# Shaping a nanobody against a plasmid stabilization protein

The target is a plasmid stabilization protein from Hyphomicrobiales, possibly a single domain of it. Its site is mostly helical, a hydrophobic patch bordered by charged residues.

Target sequence: MAEVVYSRQARADMLDVWLWIAETSGATMADTLIERIERRVSMLANHPEMGPVRPEIAEAARVLVSERWLVLYCIDEMLVRIVRVVDGARDLRQIEWSTSGKPAARS

Starting nanobody: QVQLVESGGGLAKPGGSLRLSCVATGTIDKIIQMGWYRQAPGKDRELVAEILGVTMIDYADSVKGRFTISRDDAKNAVYLQMSDLKSEDTAVYYCNILVYRKRGGEPSSTDYWGQGTRVTVSS

Backbone model:
Amino acid sequence: MAEVVYSRQARADMLDVWLWIAETSGATMADTLIERIERRVSMLANHPEMGPVRPEIAEAARVLVSERWLVLYCIDEMLVRIVRVVDGARDLRQIEWSTSGKPAARS
Amino acid sequence: QVQLVESGGGLAKPGGSLRLSCVATGTIDKIIQMGWYRQAPGKDRELVAEILGVTMIDYADSVKGRFTISRDDAKNAVYLQMSDLKSEDTAVYYCNILVYRKRGGEPSSTDYWGQGTRVTVSS
């Protein structure tokens, strides 16, 4: 059973998602949708390879779809690291990828 | 107006445990994120732990595996269970919450800070 951890950038992404949903649909809906993402991500503890590989993002990159959101992650031994959470409409080639746990530089 | 009341600090021996509590009172619409920071003498304030949602927790490397953050939204409370305490954990610990508001259709978020509770770990 793998340990699932969120990088600092992924946590920042999740806060941004929460705020966007709260602005458009209210804080109760934001809590609900964030919980859905968290629940789907927790499945990676038992099924770390359920998201297909996406080498166009980075060599080790995998993508888990959660409704309109894409959860970008990688597997390092028994650790599943959530790297980014992004809108599904984004061009994946433009997404900054960092496995160090530091927030990606904004351009 | 929001007020944060911290408790649970004090003196501990190395290897000991303490539980910090922080309760927010006042006009609180929605708490998004809750956390603990600390400031040791001669050092900058640093993050100890913060929690967003249920599972999105960030710990400082120096406390990982020894400290546990938790939140109780029904009580507007955040806790820090501190175990295997070390002398380098000596600091003033500050509670922090991020509160979401939507006033007249304009959303905003505001950080609130407690006054701090002192933790001293000495042999």

Target M14, L15, W18, L19, A22 and I34 form the patch, with Y6, R11, E23, D31, E35 and E38 around it. Numbering runs sequentially along each chain, not by an antibody scheme.

Every structure and every effect on binding here is a computational prediction, not a measurement. Each step changes the nanobody and is compared with the baseline, the best design so far.

## 1. I32V/I57W/Y100N

What happens when I32V/I57W/Y100N alters CDR1, CDR2 and CDR3 at once? The variant ranks far lower, with no reliable pose. In the baseline, I32 touches target L15 and W18, I57's backbone hydrogen-bonds to target R11, and Y100 covers target W18, L19, A22 and A27. Lost hydrophobic coverage is plausible, but no single change can be blamed.

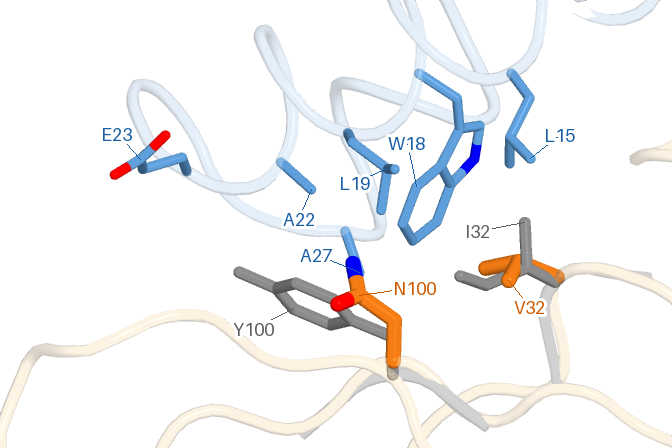
Y100N and I32V laid onto the earlier pose near target L15, W18, L19 and A22, with old side chains gray, new ones orange and target residues blue. Only one of the repeated predictions is pictured each time, with dashes for its possible hydrogen bonds; the discussion ignores those that don't recur across predictions.

## 2. L98G

How does L98G in CDR3 fare? It brings a large predicted loss, and the binder cannot be placed confidently. L98 rests against target L15. Glycine has no side chain, so it may leave a cavity or loosen the loop.

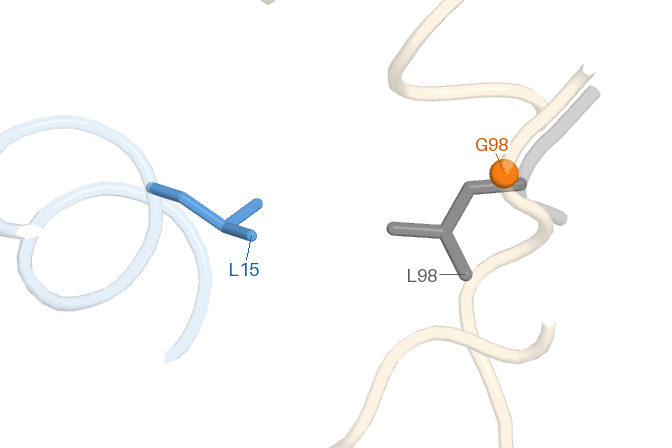
L98G beside target L15.

## 3. I57W

What does I57W in CDR2 do alone? It underperforms in silico. The backbone hydrogen bond to target R11 disappears, and tryptophan only grazes target Y6 and R11, apparently adding bulk without useful packing.

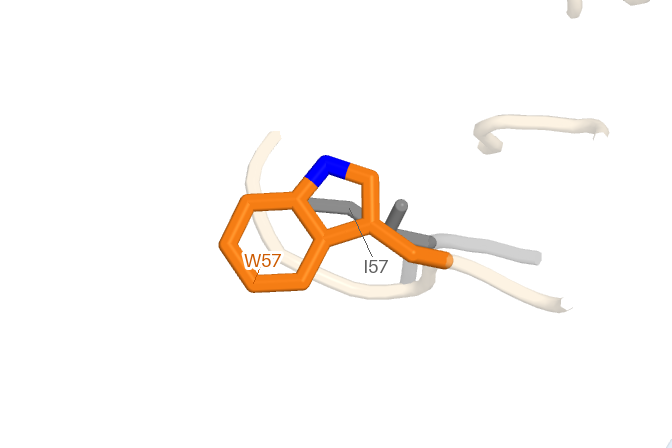
I57W, with no target residue near enough to draw.

## 4. K30R/V54H/Y100L

Where does K30R/V54H/Y100L, one change per loop, land? Far behind in the prediction, without a trustworthy pose. Baseline K30 lies on target W18 and forms a salt bridge with target D31, while V54's backbone bonds to target E38. Leucine may not replace Y100's broad ring, though the effects cannot be separated.

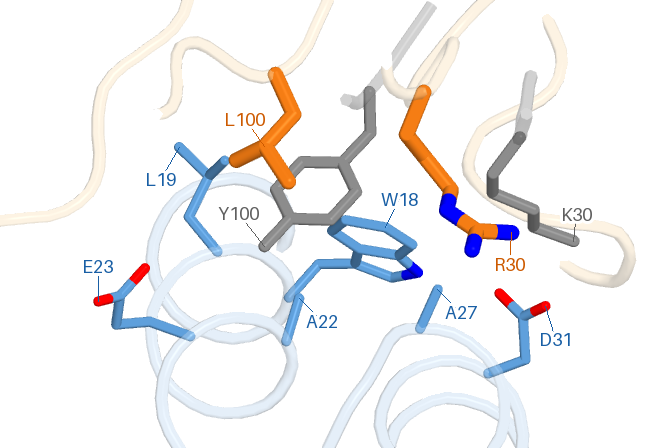
Y100L and K30R near target W18, L19, A22 and D31.

## 5. M56R/D58E

How does the target receive M56R/D58E in CDR2? The pair is predicted to be severely damaging, and no dependable pose emerges. M56 sits among target Y6, R11, M14 and E38, and D58 forms salt bridges with target R8 and R11. Arginine could bring repulsion beside these positive charges, and the longer glutamate could misalign the bridges.

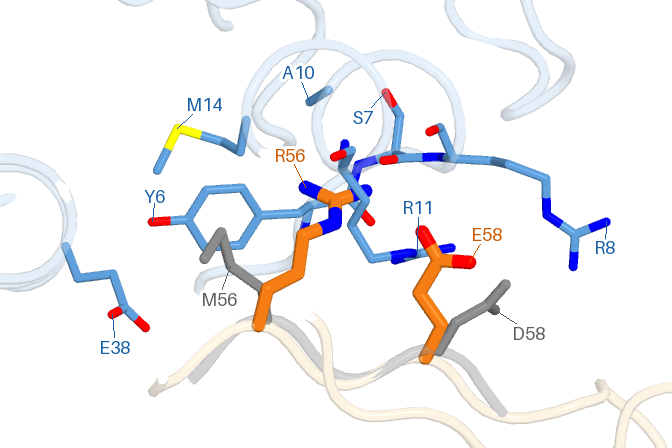
M56R and D58E laid onto the earlier pose near target Y6, R8, R11 and M14.

## 6. K30N/D58S/P107N

What of K30N/D58S/P107N, which puts a neutral polar residue in each loop? It ranks lower. N30 trades target W18 and D31 for A27, and S58 touches target R11 but loses both salt bridges. N107, like proline, meets target E23. Binder E50 gains a bridge to target R11, while T55 loses its backbone bond to target E38. The net loss of charge pairs may be the cost.

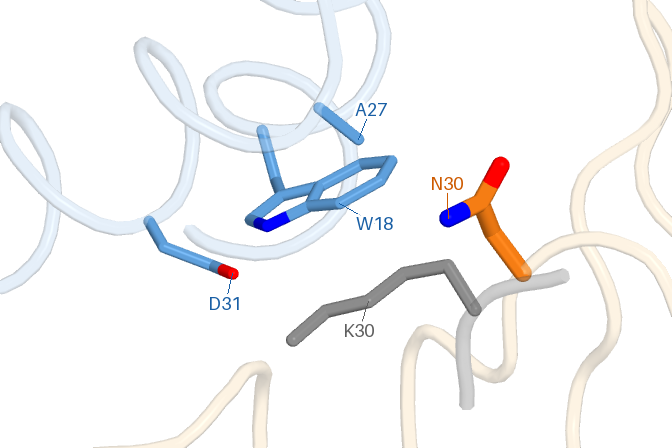
K30N with target W18, A27 and D31.

## 7. M56I

Does M56I in CDR2 make a difference? It gives a predicted gain and becomes the baseline. Isoleucine meets the same target residues, Y6, R11, M14 and E38, and binder L52 loses contact with target M14. The contacts do not explain the gain, though a stiffer, branched side chain may fit more snugly.

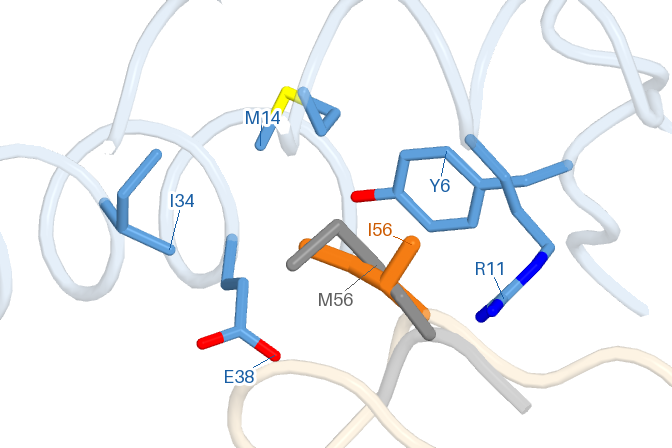
M56I among target Y6, R11, M14 and E38.

## 8. G53F/I56F/I57T

What follows when G53F/I56F/I57T adds two rings to CDR2? The set is predicted to be tolerated, ranking about level, so the baseline stays. Where glycine only brushed target E38, F53 reaches target M14, L15, W18 and I34. F56 keeps similar neighbors, and T57 remains marginal. However, the pose shifts, and binder V54 and T55 lose their backbone bonds to target E38, perhaps cancelling the new packing.

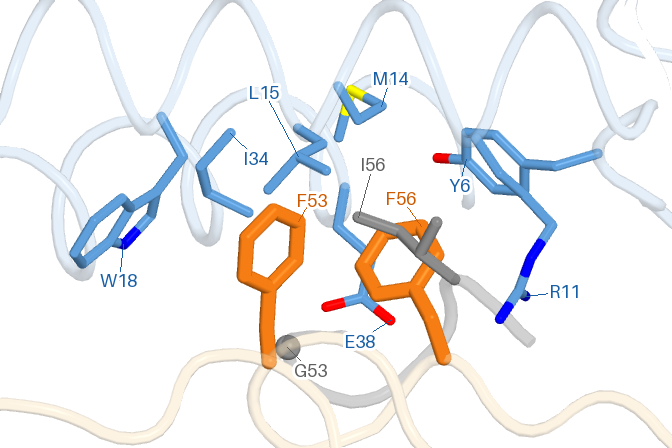
I56F and G53F with target Y6, M14, L15, W18 and I34.

## 9. K30R/I32W

How do the larger CDR1 side chains of K30R/I32W perform? They come out behind in the prediction. R30 keeps target W18 and the D31 salt bridge, and W32 adds target M14 and I34. Yet the binder moves: L52 leaves target L15, and I56 leaves target R11 and M14. The added bulk seems to displace existing packing.

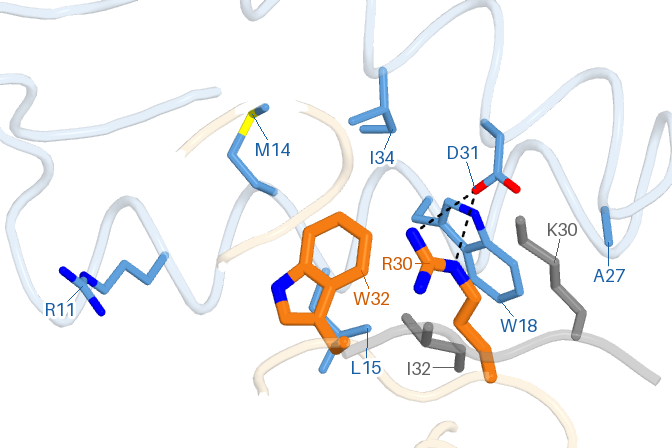
I32W and K30R near target M14, L15, W18, D31 and I34.

## 10. L52Y/T55Y/K102F

What does L52Y/T55Y/K102F, with new aromatics in CDR2 and CDR3, produce? A large predicted loss, with the pose left uncertain. In the baseline, L52 touches target L15, T55 hydrogen-bonds to target E38 through backbone and side chain, and K102 bonds to target E23's backbone. Rings may crowd these positions, and phenylalanine's side chain cannot donate that bond.

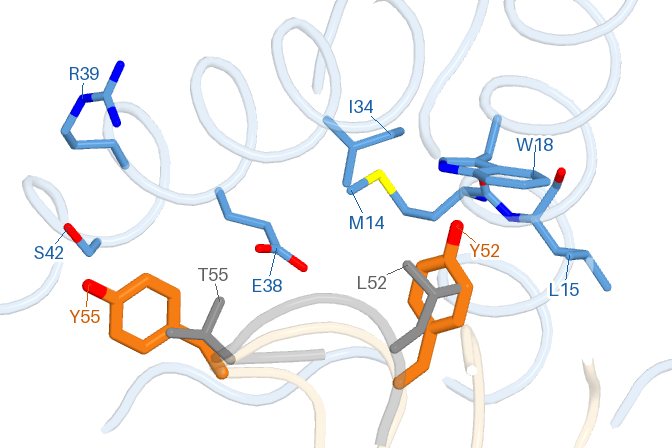
L52Y and T55Y near target M14, L15 and E38.

## 11. I32L/I56M

Which way does I32L/I56M, in CDR1 and CDR2, move the design? It ranks lower. Both positions keep their partners, but binder K30 loses target A27 and K102 loses its bond to target E23. Undoing step 7 may account for the drop, leaving leucine's own effect unknown.

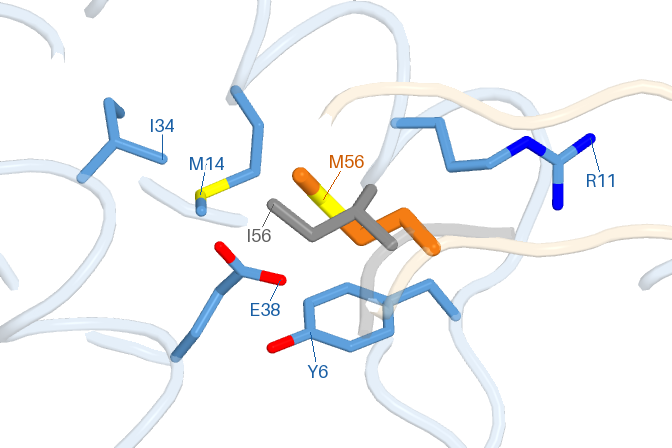
I56M among target Y6, R11, M14 and E38.

## 12. G53F/V54K/K102R

And G53F/V54K/K102R, spanning CDR2 and CDR3? It outperforms the baseline in silico, and all three changes carry forward. F53 again covers target M14, L15, W18 and I34. K54 adds a salt bridge to target E35 while keeping valine's backbone bond to target E38. R102 loses lysine's bond and only skims target E23. Filling the patch with the backbone bonds intact may distinguish this from step 8, but no change is isolated.

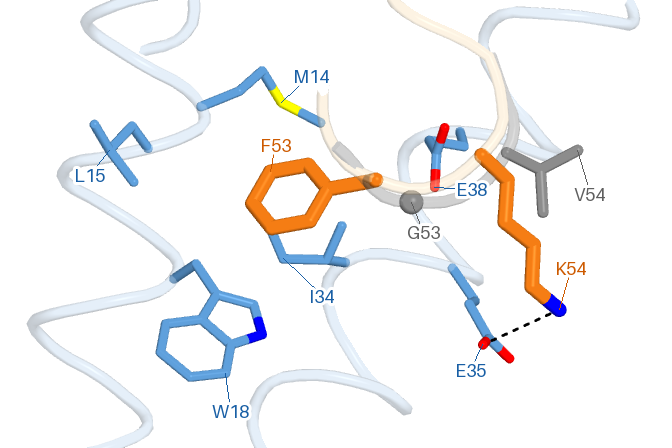
G53F and V54K with target M14, L15, W18, I34, E35 and E38.

## 13. I32L/P107S

What comes of I32L/P107S, in CDR1 and CDR3? The pair is predicted to be advantageous and joins the baseline. L32 touches target L15 and W18 as isoleucine did. S107 hydrogen-bonds to target E23, where proline simply rested. A hydroxyl suits a carboxylate, although leucine may contribute too.

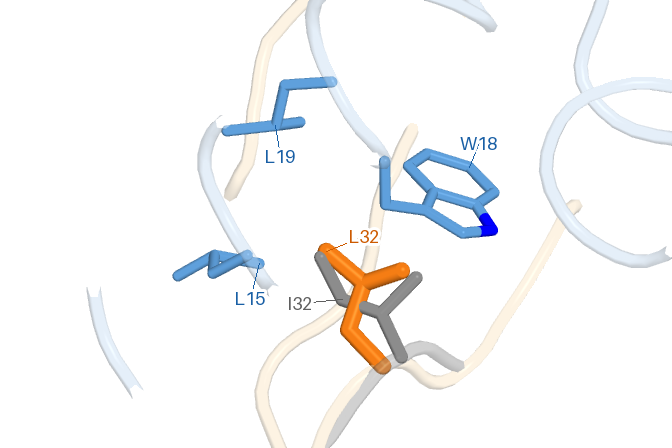
I32L beside target L15, W18 and L19.

## 14. F53S/K54R/Y100M

How does F53S/K54R/Y100M, in CDR2 and CDR3, compare? It ranks far lower and yields no credible pose. F53 and Y100 both contact target W18 and its hydrophobic neighbors, so removing both rings probably strips away central packing. Whether R54 could keep the bridge to target E35 is unknown.

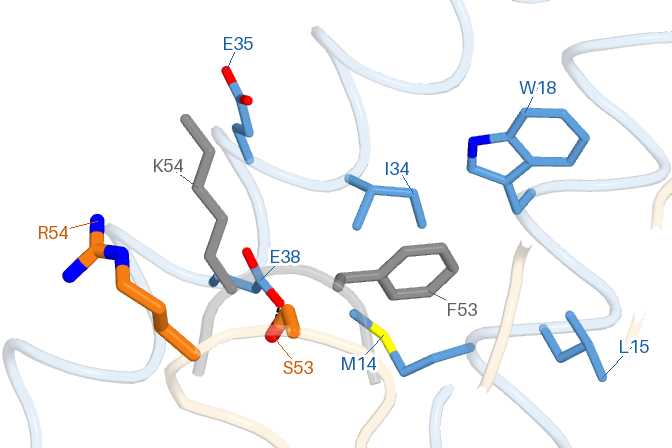
F53S and K54R near target M14, W18, I34 and E35.

## 15. K30Y/I56M/Y100F

What is the effect of K30Y/I56M/Y100F across the three loops? It underperforms in silico. Y30 replaces the salt bridge to target D31 with a hydrogen bond, M56 adds contact with target E38, and F100 retains tyrosine's packing. Binder R102 gains bonds to the target backbone, but K54 loses its links to target E35 and E38. Those lost polar contacts may outweigh the additions.

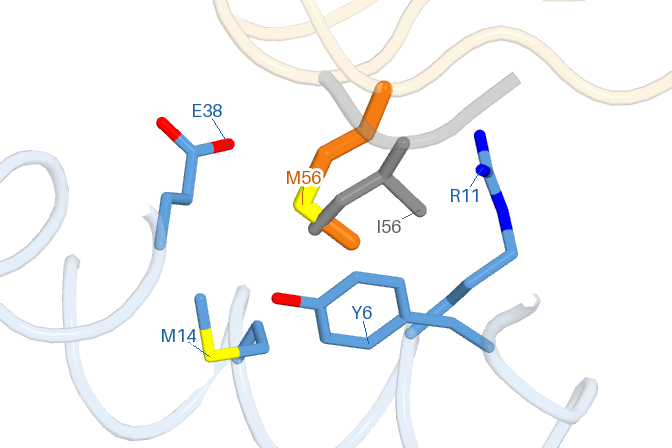
I56M with target Y6, R11, M14 and E38.

## 16. I56M

What does I56M in CDR2 do by itself here? It comes out behind in the prediction. Methionine swaps packing against target R11 for a backbone bond and reaches target E38, while binder K54 loses its backbone bond to that glutamate. This agrees with step 7 and suggests that the longer side chain unsettles the loop.

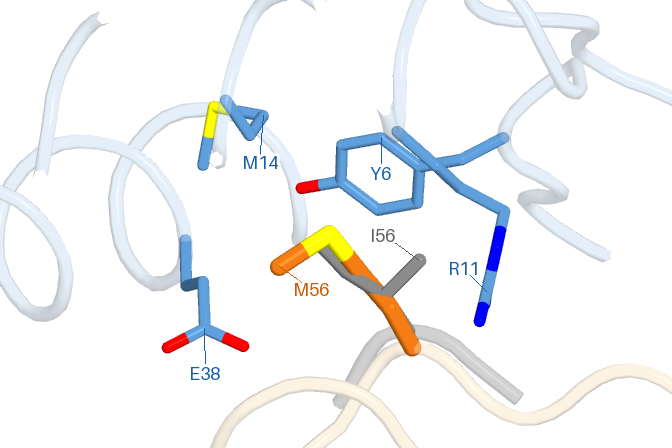
I56M beside target Y6, R11, M14 and E38.

## What this target wants

The best design comes from step 13. It carries I32L/G53F/V54K/M56I/K102R/P107S and ranks far higher than the start, with a confidently predicted interface.

Final nanobody: QVQLVESGGGLAKPGGSLRLSCVATGTIDKILQMGWYRQAPGKDRELVAEILFKTIIDYADSVKGRFTISRDDAKNAVYLQMSDLKSEDTAVYYCNILVYRRRGGESSSTDYWGQGTRVTVSS

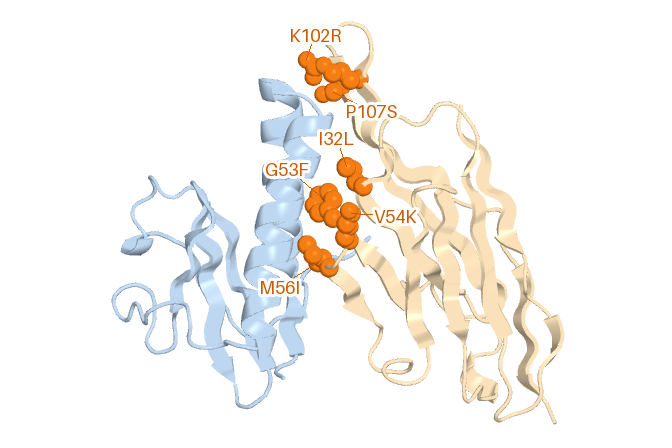
The final complex, with the target pale blue, the binder pale orange and side chains that differ from the start as orange spheres.

The predictions favor hydrophobic cover over target L15, W18 and their neighbors, supplied by rings at binder positions 53 and 100 and aliphatic side chains at 32 and 98. Beside target Y6, R11 and M14, they prefer isoleucine to methionine at binder position 56. Single changes support I56, I57 and L98, while the other preferences rest on combined changes.

Around the patch, the favored design offers complementary charges: binder K30 to target D31, K54 to target E35 and, in the final model, E50 to target R11 and R102 to target E23. Small hydroxyl side chains, T55 and S107, hydrogen-bond to target E38 and E23 respectively, and the CDR2 backbone also holds target E38.

The predictions disfavor glycine at binder position 98, tryptophan at 57, and combinations that remove the ring at 100, put a charge at 56, add bulk at 32, 52 or 55, or give up salt bridges. New packing appears to pay best when the surrounding hydrogen bonds to target E38 and the overall pose survive.